Designing a minibinder against a Pseudomonas histidine kinase

The target is a multi-sensor signal transduction histidine kinase from Pseudomonas.

Target sequence, possibly a single domain: MSDTAMHYELPQHAHTRLLEARDSLRLLDSYVNKTDVLCNPSMLIGYVSMLQSALQEVINASTPAEPRNTFIRKADELGFVALNPKEQHLIEQLRWISLEGREDVYAMATRIRHIKPWVREAEPSDNT

Starting binder: PSEVEIEMMLLKAAADNAGRFLALVREWSETPGNSPKKKALARQYKAAERAVLEAFEERERINQ

In silico complex, binder last:
């Protein structure tokens, strides 16, 4: 069943756009909640229009996986996820070590996952 | 549903609410001041804004 499910792909540029939209909205929310003063209507419309446009760009760039991207691994979903900078750095470093070394890292990550599983208040990394 | 499917549902929810936010702000700006309609529109666009933030926050929590 899941082998035929649509996978959504969020390219890096769309992820960057999403983070920009989020940060812009947080700034707007901080401003609006700090004062009861009415925002200038045209400035508020401009901000919200930029937010909506950015999210629409992200939606438009997040397409269902193409046929070659519909391969779904049986045990786990290999959907695309946003990586924080530390995760990106880790992956880059893994590419510079031997296959044996990579297997050692994978084994350690698996062991640590069982000992220190993720909780809602977890560290910034997925499983620090 | 998988984490990827949940993340995409939250992204779609954020986009939908951003569209509502924009439409409501536009209608609010075109509505004469001090009317009950303008006050209701302000409550509505603030609710839409909050819904976008909540979708972002939930999506981030899942990604952490």
């Amino acid at each position: 069943m899941s082998d035929t499910a649509m996978h959504y792909e969020l390219p890096q540029h769309a992820h960057t756009r999403l983070l920009e939209a989020r940060d812009s909205l947080r700034l707007l929310d901080s401003y609006v909640n700090k004062t009861d003063v009415l925002c200038n209507p045209s400035m508020l419309i401009g901000y919200v229009s930029m937010l909506q446009s950015a999210l629409q760009e992200v939606i438009n760039a997040s397409t269902p996986a193409e046929p070659r991207n519909t391969f779904i691994r049986k045990a786990d979903e290999l959907g695309f996820v946003a990586l924080n900078p530390k995760e990106q750095h880790l992956i880059e470093q893994l590419r510079w070590i031997s296959l044996e070394g990579r297997e050692d890292v994978y084994a350690m990550a698996t062991r640590i996952r069982h000992i220190k599983p993720w909780v809602r208040e977890a560290e910034p990394s997925d499983n620090t | 549903p998988s984490e990827v499917e949940i993340e995409m549902m939250l992204l779609k929810a954020a986009a939908d609410n951003a569209g509502r936010f924009l439409a409501l702000v536009r209608e609010w700006s075109e509505t004469p001041g001090n009317s009950p309609k303008k006050k209701a529109l302000a409550r509505q666009y603030k609710a839409a804004e909050r819904a976008v933030l909540e979708a972002f926050e939930e999506r981030e929590r899942i990604n952490q």

Every structure and binding outcome here is a computational prediction, not a measured result.

How is R61→P expected to bind relative to the starting design? Likely far worse. The binder's R61 has no steady partner on the target, yet with proline there the complex cannot be modelled with confidence. Proline lacks the backbone hydrogen a helix relies on, so it may disrupt the end of the second helix.

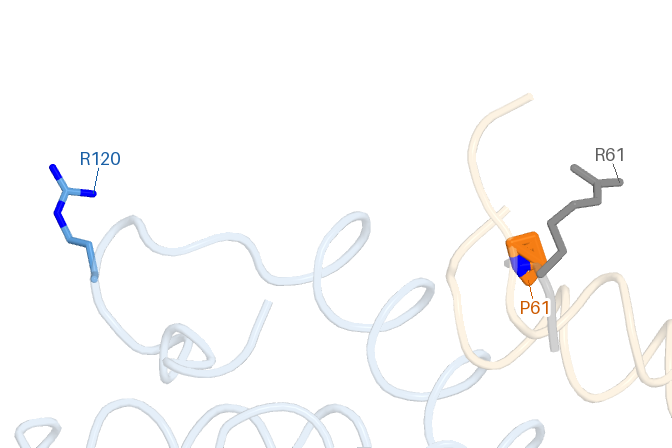
R61→P with target R120, showing the old side chain in gray, the new one in orange and the target in blue. Dashes in these pictures mark polar contacts in a single prediction; the description keeps to bonds found in a majority of the models.

Is binding impaired by V52→L? Yes, severely, according to the prediction. Valine in the binder's second helix rests against target L25, while the leucine candidate finds no reliable placement. Both are hydrophobic, so the trouble may be leucine's extra bulk.

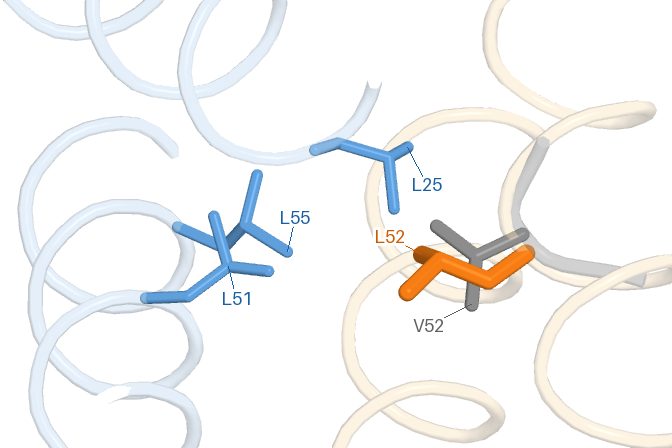
V52→L with target L25, L51 and L55.

Is binding gained or reduced with E5→D, A15→L, V25→F and R26→E together? Predicted binding is greatly reduced. In the starting binder's first helix, A15 touches target I59, V25 meets target L44 and I45, R26 also reaches I45, and E5 has no steady contact. The candidate has no dependable bound structure, and no single mutation can be blamed.

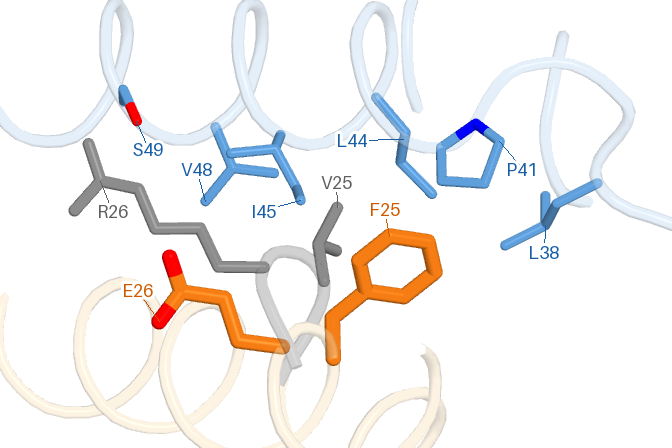
V25→F and R26→E with target residues including P41, L44 and I45.

Is it true that A15→R would impair recognition of the target? No, modelled recognition improves, and this becomes the running best. Alanine reaches only target I59. Arginine keeps that contact, lies along target L55 and Q56, and hydrogen bonds to Q56, while binder K12 also meets I59. A long carbon stem with a polar tip seems to suit this mixed surface.

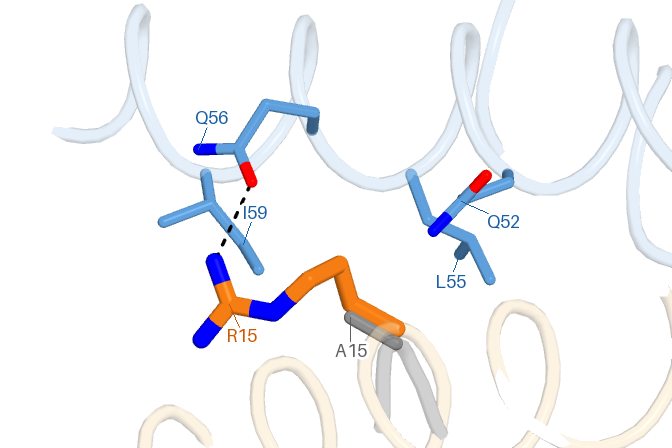
A15→R with target Q52, L55, Q56 and I59, the old binder overlaid on the new pose.

How should E60→Q compare with the running best? Binding is predicted to weaken. Near the end of the second helix, E60 forms salt bridges with target R22 and R26. Glutamine only grazes R22, and binder L53 loses touch with target R26. Since the two side chains are similar in size, the missing charge is the likely cause.

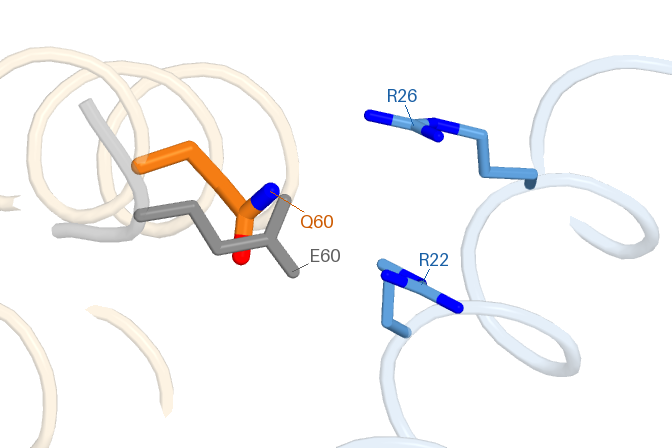
E60→Q with target R22 and R26.

Does F21→I impair binding? No, predicted binding is preserved, though the mutation is not kept. The ring on the first helix touches target L28 and V48, and isoleucine retains only V48. The binder shifts, bringing its M8 to target I59 and its V25 to target P41, which may offset the loss.

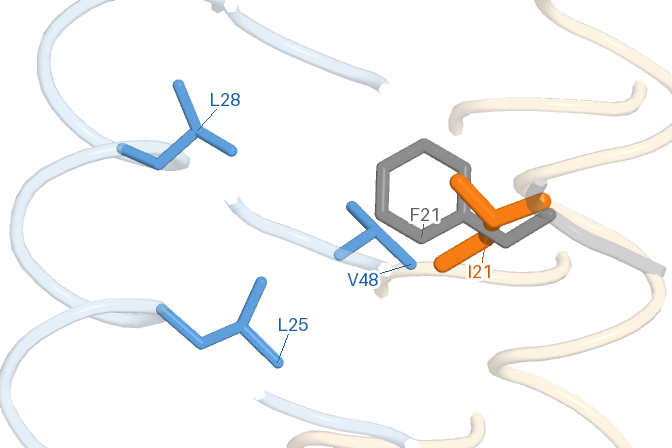
F21→I with target L25, L28 and V48.

Does F56→V strengthen or weaken binding? It strengthens it in the model, giving a new running best. Phenylalanine in the second helix touches target L18, A21, R22, L25 and L55, whereas valine reaches just R22 and L25. The binder repositions, its R15 gaining a backbone hydrogen bond with target Q52 and its F21 meeting target L44. Removing the ring may let the helices settle better, although some other contacts are lost.

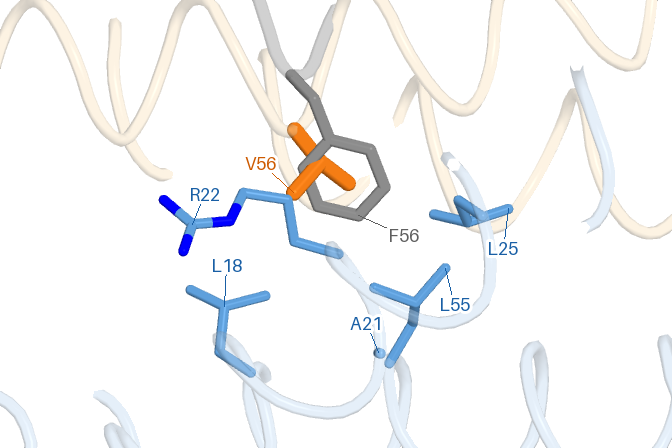
F56→V with target L18, A21, R22, L25 and L55.

Would E49→L impair recognition? No, computed recognition improves greatly, and the mutation is carried forward. Glutamate in the second helix hydrogen bonds to the backbone of target D29, but also sits near that residue's negative charge. Leucine gives up the bond, stays against target L28 and D29, and adds V32. The gain plausibly combines relief from repulsion with better hydrophobic contact.

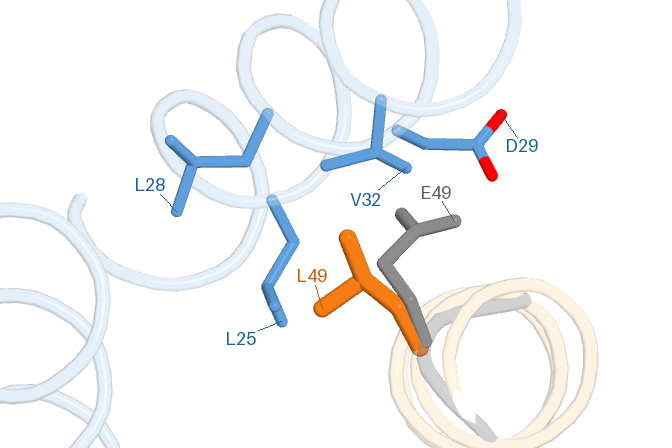
E49→L with target L25, L28, D29 and V32, the old binder overlaid on the new pose.

What is expected from combining E3→F, L11→R, N17→D and R61→K? Binding is predicted to be comparable, so the running best stands. Binder L11 nestles among target L18, V58 and I59, and arginine keeps only I59. Meanwhile F3 picks up target H7, and binder E7 hydrogen bonds to target S62. Binder positions 17 and 61 have no steady contact before or after. Gains and losses may cancel, but their effects cannot be separated.

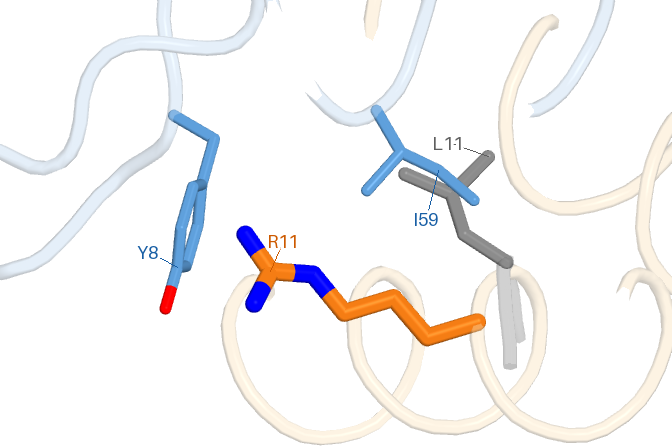
L11→R with target Y8 and I59, the old binder overlaid on the new pose.

Is binding impaired by L11→Y? Yes, the predicted loss is large. Tyrosine keeps leucine's partners, target L18, V58 and I59, and adds L10 and L55. However, the binder moves, and its W28 and S29, further along the first helix, leave target P41. A rigid ring may force a rearrangement that the flexible arginine of the previous candidate avoids.

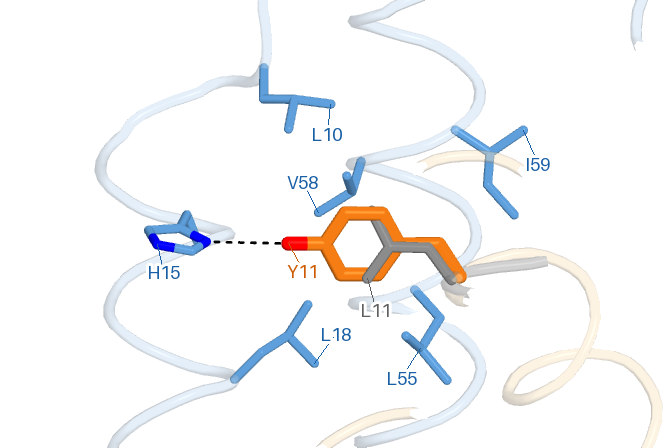
L11→Y with target L10, L18, L55, V58 and I59, the old binder overlaid on the new pose.

Is binding gained or reduced with V4→F? Neither; the prediction is about unchanged, and the running best stays. Near the start of the first helix, valine touches target H7 and Y8, while phenylalanine lies against target S62, T63 and P64. It appears to trade one patch for another.

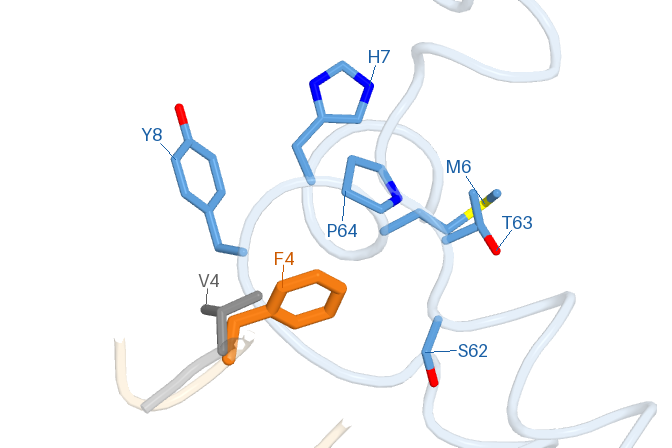
V4→F with target H7, Y8, S62, T63 and P64.

Is it true that R59→H would hurt recognition? No, modelled recognition stays steady, and the candidate is set aside. Arginine late in the second helix touches target L18. Histidine keeps that contact and adds target Y8, apparently too little to matter alone.

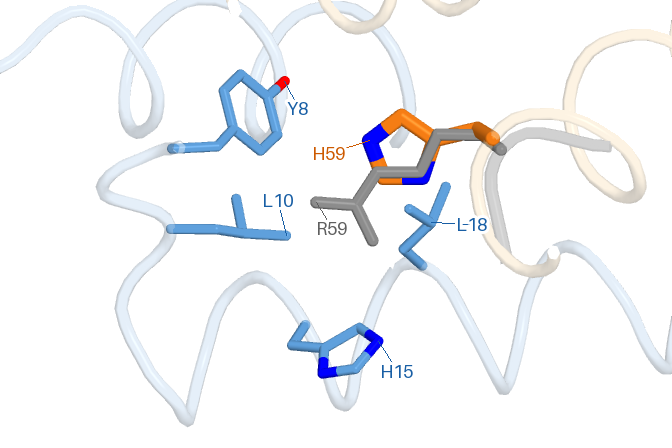
R59→H with target Y8, L10, H15 and L18.

How do V4→F, E7→N, L22→I and R59→H together compare with the running best? Predicted binding improves, and all four are carried forward. F4 now spans both target patches, M6 and Y8 as well as S62, T63 and P64, and H59 adds a hydrogen bond to target Y8. N7 touches that tyrosine as glutamate does, while I22 keeps target V48 and S49 but loses I45. Since V4→F and R59→H each change little alone, the benefit may come from the other mutations or from the combination.

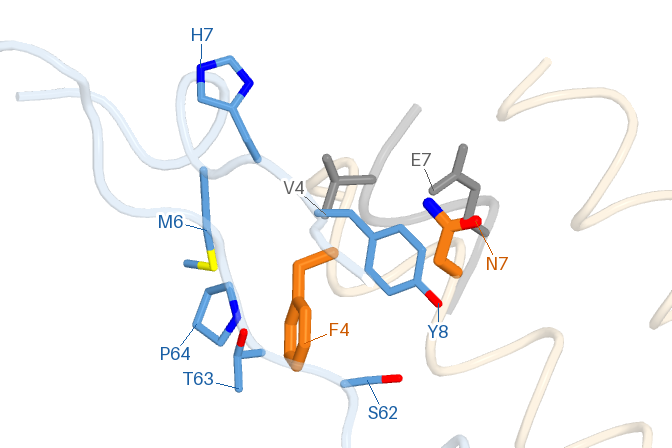
V4→F and E7→N with target M6, Y8, S62, T63 and P64.

Does E57→F impair binding? Yes, in the model it does. Glutamate in the second helix touches target R22 and forms a salt bridge with target R26. Phenylalanine lies against both arginines but cannot pair with their charge, which probably explains the decline. Binder L53 also loses target R26.

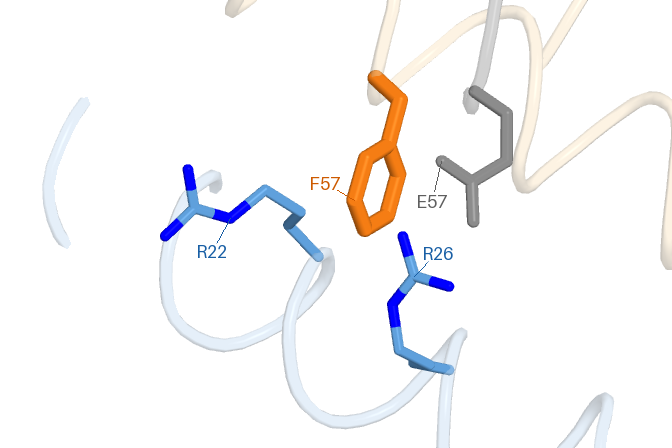
E57→F with target R22 and R26.

Does binding rise or fall with W28→Y? Neither, by the prediction, so tryptophan stays. At the far end of the first helix it covers target V37, L38 and P41, while tyrosine reaches only L38. The contacts do not explain why the smaller footprint costs so little.

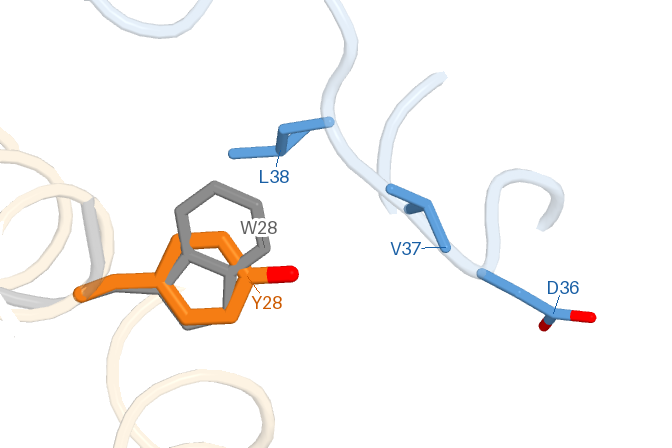
W28→Y with target D36, V37 and L38, the old binder overlaid on the new pose.

Would K46→S impair recognition? No, it is expected to hold steady, and the running best is unchanged. Lysine in the second helix lies along target V32 and N33 and forms a salt bridge with D36. Serine loses the bridge and only brushes the other two. Binder F21 and Y45 both gain contact with target V32, perhaps compensating.

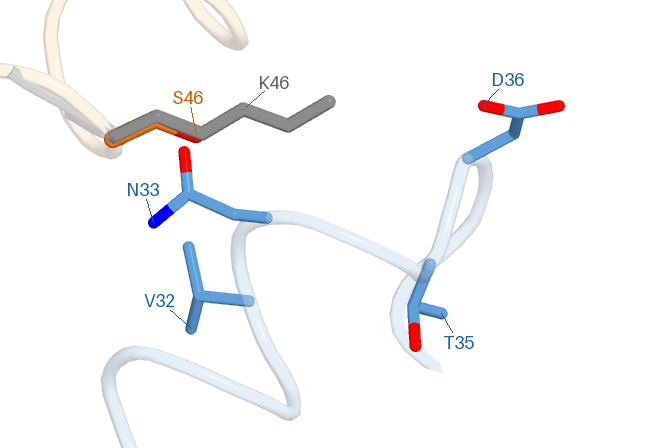
K46→S with target V32, N33, T35 and D36.

The best candidate overall carries V4→F, E7→N, A15→R, L22→I, E49→L, F56→V and R59→H, and is predicted to bind far better than the start.

Its sequence: PSEFEINMMLLKAARDNAGRFIALVREWSETPGNSPKKKALARQYKAALRAVLEAVEEHERINQ

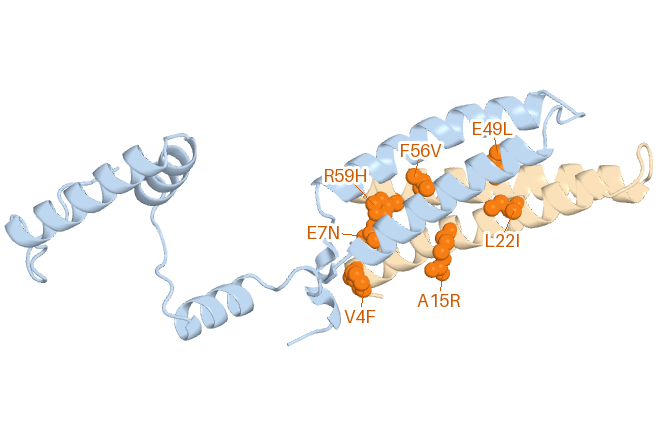
The final complex, with the target in pale blue, the binder in pale orange and side chains that differ from the start as orange spheres.

The predictions favor two helices presenting a closely fitted hydrophobic face. On the binder, that means leucine at 11 against target L18, V58 and I59, valine at 52 and 56, and leucine rather than an acid at 49 beside target D29. Binder F21, I22, V25 and W28 extend this face, with somewhat smaller side chains tolerated at 21 and 28.

Around it, the predictions favor arginine at 15 reaching target Q56 and glutamate at 57 pairing with target R26. Glutamate is also preferred to glutamine at 60, although its partners in the final complex are target H15 and L19. Binder F4, N7 and H59 gather around target Y8 and are favored as a set with I22, while the salt bridge from K46 appears dispensable. The predictions argue for avoiding proline in the second helix, tyrosine at 11, extra bulk at 52 or 56, and the removal of acids that face the target's arginines.